# Designing a minibinder for a BlaI/MecI/CopY family regulator

The target is a bacterial transcriptional regulator of the BlaI/MecI/CopY family.

Target sequence: MAKSYYQLTEGEWSIIRAVWKHEPCAAPTVQEVLVKSRKWSYSTVKTMMDRMACKGLLKTERLRNLILYRSSITPAQAQKGEVMGAVKRAFNGAMTPMMQFLLDSNNFTAKQLGELETLIKQKRKNSAPKKSRK

Starting binder: SSAAKERIIALAREYEEAGEYELAMEAYVQLASLDRDPAYRRLARESIDEIPEEVGGEVDPAAVERFRARLREIEARP

Predicted starting complex, target first:
């Protein structure tokens, strides 16, 4: 069972980004951070956060009468699930066509392209097969 | 700020577990001063009211009144 991939709903993304920024935090903090984008009631935010805790996306702890939330997953884990899901759905799992689409569809600066080139070179270096000395 | 909250939360737990109740109440007041979420002010108020009842004579009533005064000052801030 692969646990390295997490797929979050749009609402769950909004909440977990607020949690990453403010953890450990109470539900009113998340409601306040999201007030301009979501206009959710406290009851809605609290219910969603408790459900996310049941799903293992958040963990809770009690400090006397206060419930505090922390994320159980890293941004990288959530990003991987979102990106891999999109690659599977839209590009039939093919990474190179997806990368080509992004390069063609976006305005990259020369600095950004240079940074990408460096990352690609480093990745090739780390993934190159080892050669026998014999 | 999040690192400061995490440290103070940990201290509050440690102080209560160790029976250092006045230090725990100090930590709760510090949280209420640090984070604007009303939940922390409620936590501090409830702790200052409840801990002396829970532990009886282990807490100095004069210290409790000083904590209450500090919390009222925090609650009066805009």
């Amino acid at each position: 069972m692969a646990k390295s991939y997490y797929q979050l709903t749009e609402g769950e993304w909004s909440i977990i980004r607020a949690v990453w920024k403010h953890e450990p935090c109470a539900a009113p903090t998340v409601q306040e951070v999201l007030v301009k984008s979501r206009k959710w009631s406290y009851s809605t935010v609290k219910t969603m956060m408790d459900r996310m805790a049941c799903k293992g996306l958040l963990k809770t702890e009690r400090l006397r009468n206060l419930i505090l939330y922390r994320s159980s997953i890293t941004p990288a884990q959530a990003q991987k699930g979102e990106v891999m899901g999109a690659v599977k759905r839209a590009f039939n799992g093919a990474m190179t066509p997806m990368m080509q689409f992004l390069l063609d569809s976006n305005n990259f600066t020369a600095k950004q392209l240079g940074e990408l080139e460096t990352l690609i070179k480093q990745k090739r270096k780390n993934s190159a097969p080892k050669k026998s000395r014999k | 700020s999040s690192a400061a909250k995490e440290r103070i939360i940990a201290l509050a737990r440690e102080y209560e577990e160790a029976g250092e109740y006045e230090l725990a109440m100090e930590a709760y007041v510090q949280l209420a001063s640090l984070d604007r979420d009303p939940a922390y002010r409620r936590l501090a108020r409830e702790s200052i009211d409840e801990i002396p009842e829970e532990v009886g004579g282990e807490v100095d009533p004069a210290a409790v009144e000083r904590f209450r005064a500090r919390l009222r000052e925090i609650e009066a801030r805009p």

All structures and outcomes here are predictions, with no binding measurements behind them.

## Helix 1 and its partners

Trial 1 introduces R13S, E50L and I51E. Binder Arg13 forms a salt bridge with target Glu61, hydrogen-bonds to the Arg62 backbone and rests on Leu63. Binder Glu50 pairs with target Arg64, against which binder Ile51 packs. The set is computed to be strongly unfavorable, with no reliable binding pose. Giving up both salt bridges is a plausible cause.

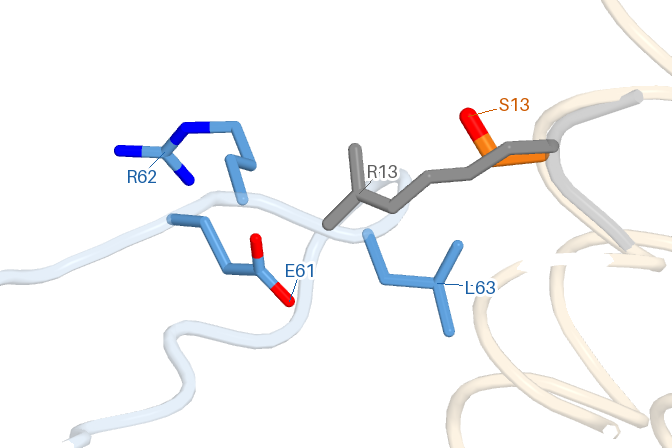
R13S overlaid on the earlier pose near target Glu61, Arg62 and Leu63, with the old side chain gray, the new one orange and target residues blue. In every panel, a dashed line is a polar contact in that particular model; the text counts only contacts that most of the models share.

Trial 2 combines S2H, I9V and R13V. Binder Ser2 grazes target Glu23 and Pro24, while binder Ile9 nestles against target Pro24, Leu63 and Leu68. The third mutation removes the partner of target Glu61. Together they are computed to be highly unfavorable, and the binder cannot be placed confidently. Valine is shorter than either residue it replaces and cannot form a salt bridge, so helix 1 may lose its grip.

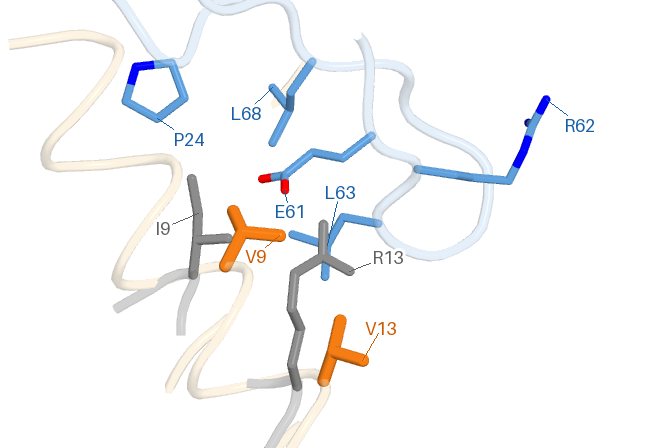
I9V and R13V overlaid on the earlier pose near target Pro24, Glu61 and Leu63.

In trial 3, K5N, E6K and I9F alter the same helix. Binder Lys5 hydrogen-bonds to the backbone of target His22 and Pro24, binder Glu6 touches target Pro24 and pairs with Arg70, and binder Ile9 supplies hydrophobic packing. The computed effect is very unfavorable, leaving no trustworthy pose. The new lysine could repel target Arg70, and phenylalanine could crowd the contact.

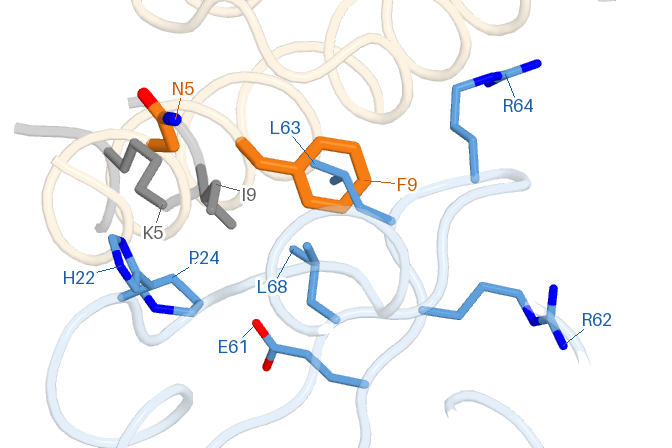
I9F and K5N overlaid on the earlier pose near target His22, Pro24 and Leu68.

## Helix 3 and the target's leucines

Trial 4 makes S1Y, D37S and Y40F. Binder Ser1 has no lasting contact, binder Asp37 lies against target Pro28 and hydrogen-bonds to Thr29, and binder Tyr40 covers target Leu66 and Leu68. This combination is computed to be clearly favorable and becomes the working design. Binder Phe40 keeps both leucine contacts, Ser37 only brushes target Thr29, and Tyr1 finds no steady partner. Binder Glu46 loses its hydrogen bond to target Asn65. Dropping a hydroxyl beside the leucines may help, but the contacts do not explain the gain.

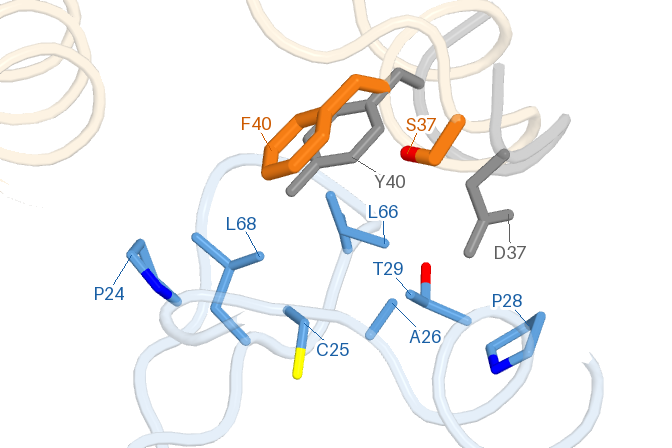
Y40F and D37S beside target Pro28, Thr29, Leu66 and Leu68.

Trial 5 adds A3S, L43Y and A63K. Binder Leu43 sits on target Leu63, Arg64 and Leu66, whereas neither alanine makes steady contact. The result is computed to be sharply unfavorable, and no dependable pose emerges. Only position 43 is at the interface, but distant mutations can affect the binder's fold, so the cause is unclear.

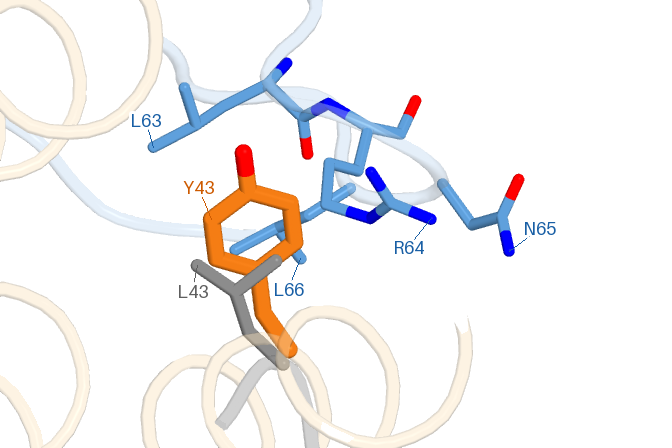
L43Y overlaid on the earlier pose near target Leu63, Arg64 and Leu66.

Trial 6 tests Y15L, F40M and I51Y. Binder Tyr15 has no regular partner, Phe40 covers target Leu66 and Leu68, and binder Ile51 touches target Arg64. This trio is computed to be plainly unfavorable. Binder Tyr51 packs against and hydrogen-bonds to target Arg64, which binder Ser47 now touches too. However, binder Met40 only skims the leucines, and binder Ile9 loses target Leu68. A flexible methionine probably covers this patch less well than a flat ring.

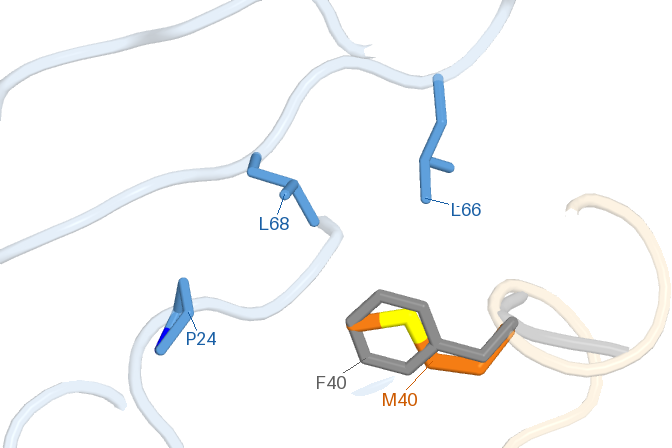
F40M beside target Pro24, Leu66 and Leu68.

## Around target Leu63 and Arg64

Trial 7 brings R13E, Y28A and A39T. Binder Arg13 pairs with target Glu61, binder Tyr28 leans on target Leu63 and Arg64, and binder Ala39 lightly touches target Ala26 and Leu66. Computed to be strongly unfavorable, the variant has no credible pose. Likely reasons are a glutamate facing target Glu61 and a gap where the tyrosine ring was.

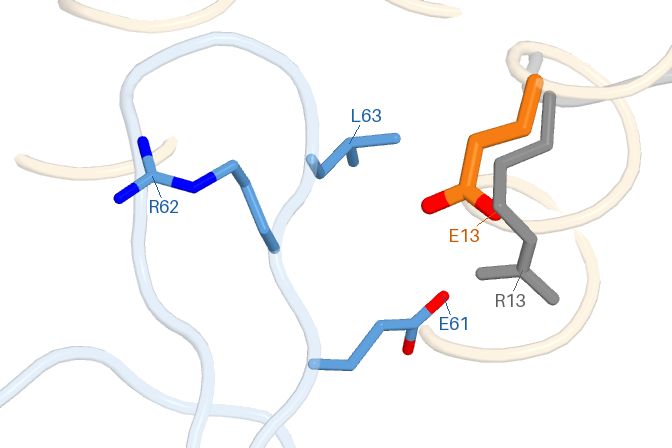
R13E overlaid on the earlier pose near target Glu61, Arg62 and Leu63.

Trial 8 applies Y28L, L31E and I51T. Besides the ring of Tyr28, it replaces binder Leu31, which grazes target Leu63, and binder Ile51, which rests on target Arg64. The outcome is computed to be very unfavorable, with the binder's placement uncertain. Smaller or more polar side chains may thin the packing, and a glutamate beside a leucine could be costly to bury.

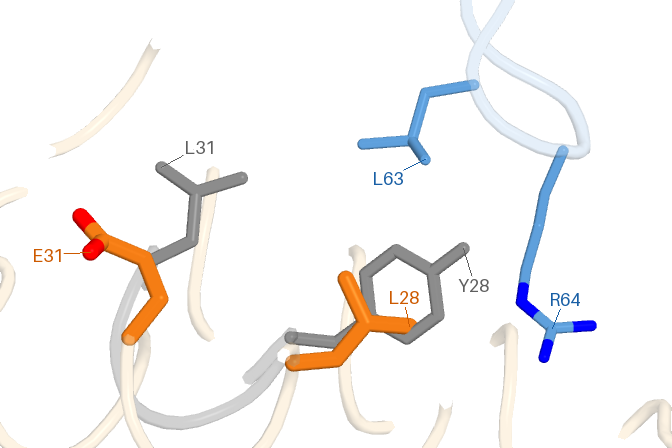
Y28L and L31E near target Leu63 and Arg64.

## Salt bridges and neighboring packing

Trial 9 consists of E6D, I9L and E50S. Binder Glu6 and Glu50 pair with target Arg70 and Arg64, respectively, and binder Ile9 contacts target Pro24, Leu63 and Leu68. Although the first two mutations are conservative, the set is computed to be highly unfavorable and yields no convincing pose. Aspartate may fall short of its partner, leucine branches differently, and serine has no charge.

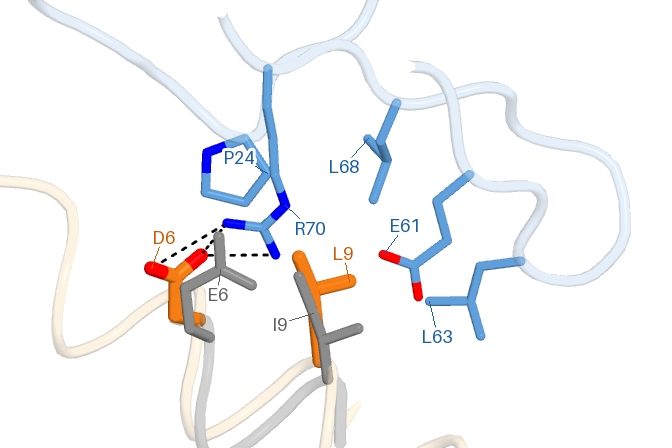
I9L and E6D near target Pro24, Leu63, Leu68 and Arg70.

In trial 10 the mutations are E6I, E16H and Y28F. Binder Glu6 pairs with target Arg70, while binder Glu16 pairs with target Arg64, which binder Tyr28 also touches. Their joint effect is computed to be heavily unfavorable, and the pose becomes unreliable. Phenylalanine preserves the ring, so suspicion falls more on the removed acids.

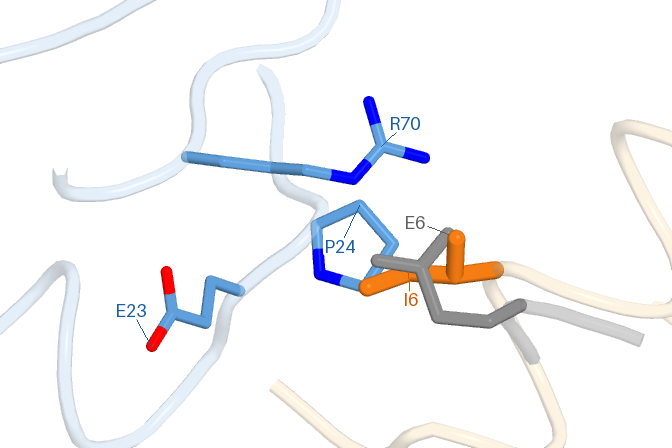
E6I overlaid on the earlier pose near target Glu23, Pro24 and Arg70.

Trial 11 installs K5Y, E16W and E54D. Binder Lys5 reaches the backbone of target His22 and Pro24, and binder Glu16 and Glu54 both form salt bridges with target Arg64. This variant is computed to be strongly unfavorable, without a well-defined pose. Removing one acid and shortening another may leave the arginine poorly held.

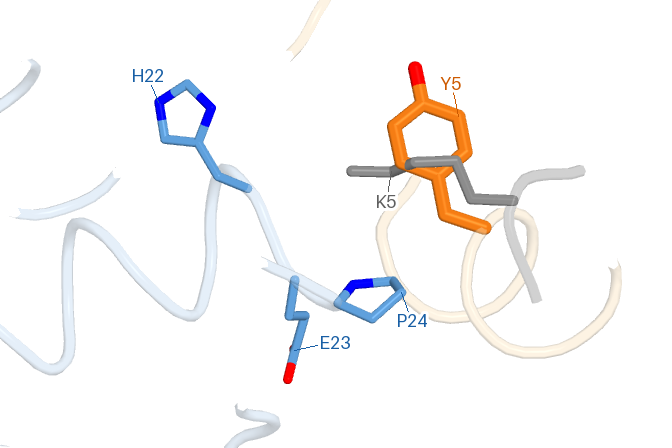
K5Y overlaid on the earlier pose near target His22, Glu23 and Pro24.

Trial 12 groups R13L, P38G and F40D. Binder Arg13 engages target Glu61 and Leu63, binder Pro38 brushes target Glu32, and binder Phe40 lies over target Leu66 and Leu68. The changes are computed to be very unfavorable, and no pose can be trusted. Leucine cannot replace the salt bridge, aspartate is a poor match for a hydrophobic patch, and glycine may loosen helix 3.

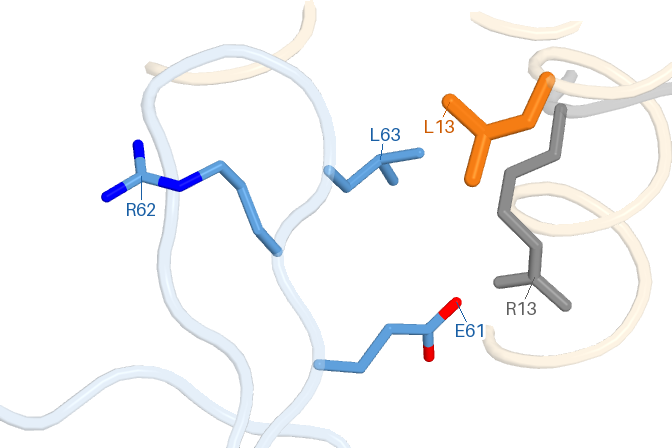
R13L overlaid on the earlier pose near target Glu61, Arg62 and Leu63.

Trial 13 carries S2D, I9V and E54R. Binder Ser2 now hydrogen-bonds to the backbone of target Glu23, binder Ile9 packs among target Pro24, Leu63 and Leu68, and binder Glu54 pairs with target Arg64. The computed outcome is sharply unfavorable, with no secure placement. Both new charges would sit near like charges on the target, and valine may underfill the hydrophobic contact.

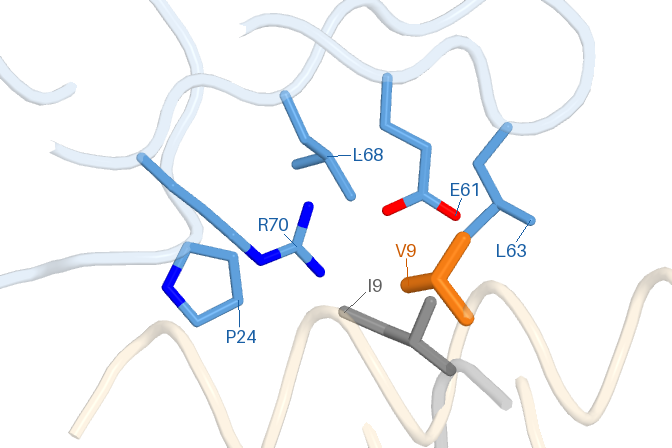
I9V overlaid on the earlier pose near target Pro24, Leu63 and Leu68.

## The N-terminus and helix 3

Trial 14 introduces A3S, A10I and L43Y. Neither binder alanine has a steady partner, while Leu43 contacts target Leu63, Arg64 and Leu66. The combination is computed to be clearly favorable and is carried forward as the working design.

The pose shifts. Binder Tyr43 keeps the leucine's partners, Ser3 grazes target His22 and Thr29, and binder Ile10 brushes target Pro24. Binder Lys5 trades its backbone hydrogen bonds for a salt bridge with target Glu32, and binder Ser2 releases target Glu23. Binder Glu6 now packs against target Cys25 and hydrogen-bonds to the Ala26 backbone. Trial 5 shares A3S and L43Y, so the contrast comes from having Ile10, lacking Lys63, or both. The isoleucine may help reseat helix 1.

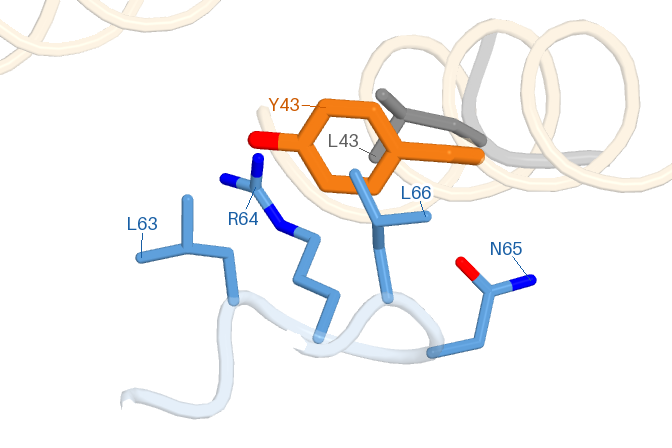
L43Y beside target Leu63, Arg64 and Leu66, with the old binder overlaid on the new pose.

Trial 15 makes S3G, D35L and S47T. Binder Ser3 lightly touches target His22 and Thr29, binder Asp35 sits near the like-charged target Glu32, and binder Ser47 hydrogen-bonds to target Arg64. This set is computed to be strongly unfavorable. Binder Gly3 and Leu35 have no steady contacts, and Thr47 touches target Arg64 without the hydrogen bond. Helix 1 slips back toward its earlier partners, giving up target Cys25, Ala26 and Glu32. These losses seem to outweigh any relief from repulsion.

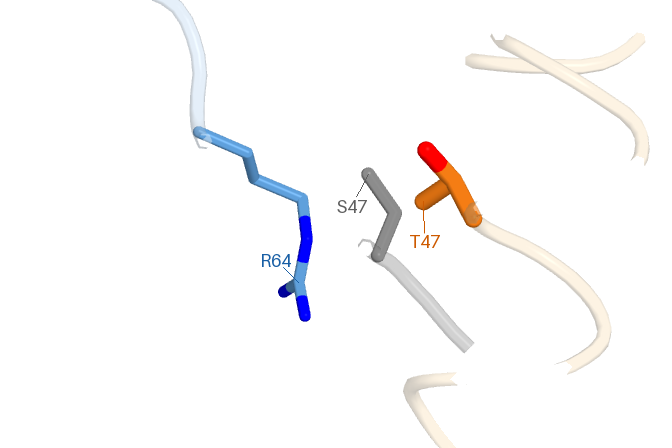
S47T beside target Arg64.

Trial 16 combines Y1V, F40M and E46D. Binder Tyr1 makes a backbone-to-backbone hydrogen bond with target Lys21, and binder Phe40 now rests on target Ala26, Pro28 and Leu66. Binder Glu46 lies along target Arg64 and hydrogen-bonds to Asn65. The mutations are computed to be highly unfavorable, leaving no reliable pose. Methionine may again be a poor substitute for the ring, and aspartate may not reach the asparagine.

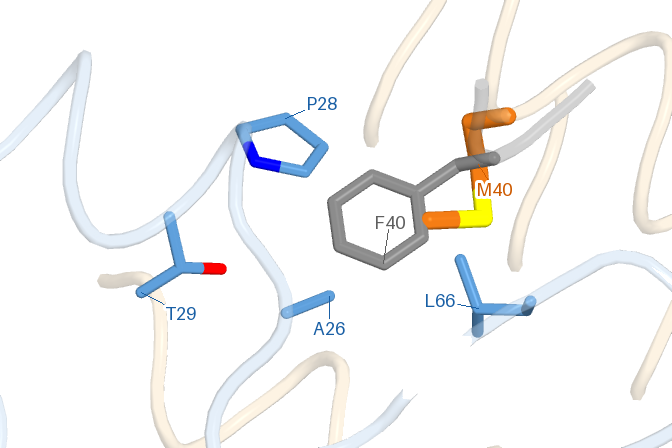
F40M overlaid on the earlier pose near target Ala26, Pro28 and Leu66.

## What this target wants

The best design comes from trial 14 and carries S1Y, A3S, A10I, D37S, Y40F and L43Y. It is computed to be far more favorable than the starting binder, with a confidently predicted interface.

Final binder: YSSAKERIIILAREYEEAGEYELAMEAYVQLASLDRSPAFRRYARESIDEIPEEVGGEVDPAAVERFRARLREIEARP

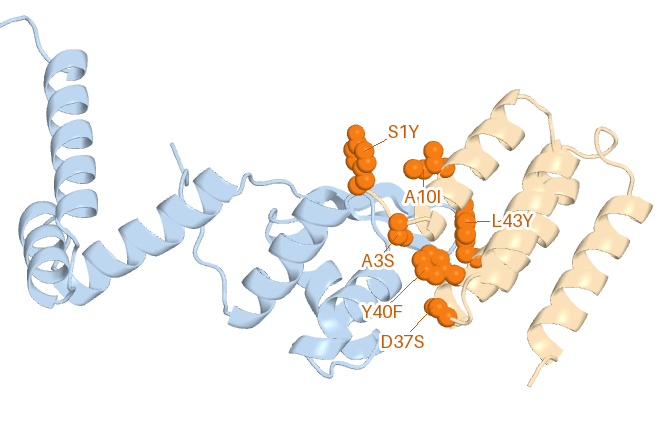
The final complex, with the target pale blue, the binder pale orange and side chains that differ from the start as orange spheres.

Because every trial changes several residues, preferences at single positions remain inferences. The predictions favor surrounding target Arg64 with binder glutamates at 16, 46, 50 and 54, plus hydrogen bonds from Tyr28 and Ser47. They also favor hydrophobic cover for target Pro28, Leu63 and Leu66, supplied by binder Phe40 and Tyr43, the latter in a design that also has Ile10.

On helix 1, the models prefer long polar side chains: Arg13 for target Glu61, Lys5 for target Glu32, and Glu6 for target Ala26 and Thr29. Designs fare poorly in the predictions when they remove, shorten or reverse these charges or those around target Arg64. The same holds when they put methionine or aspartate at binder position 40, or replace binder Ile9 in the earlier pose.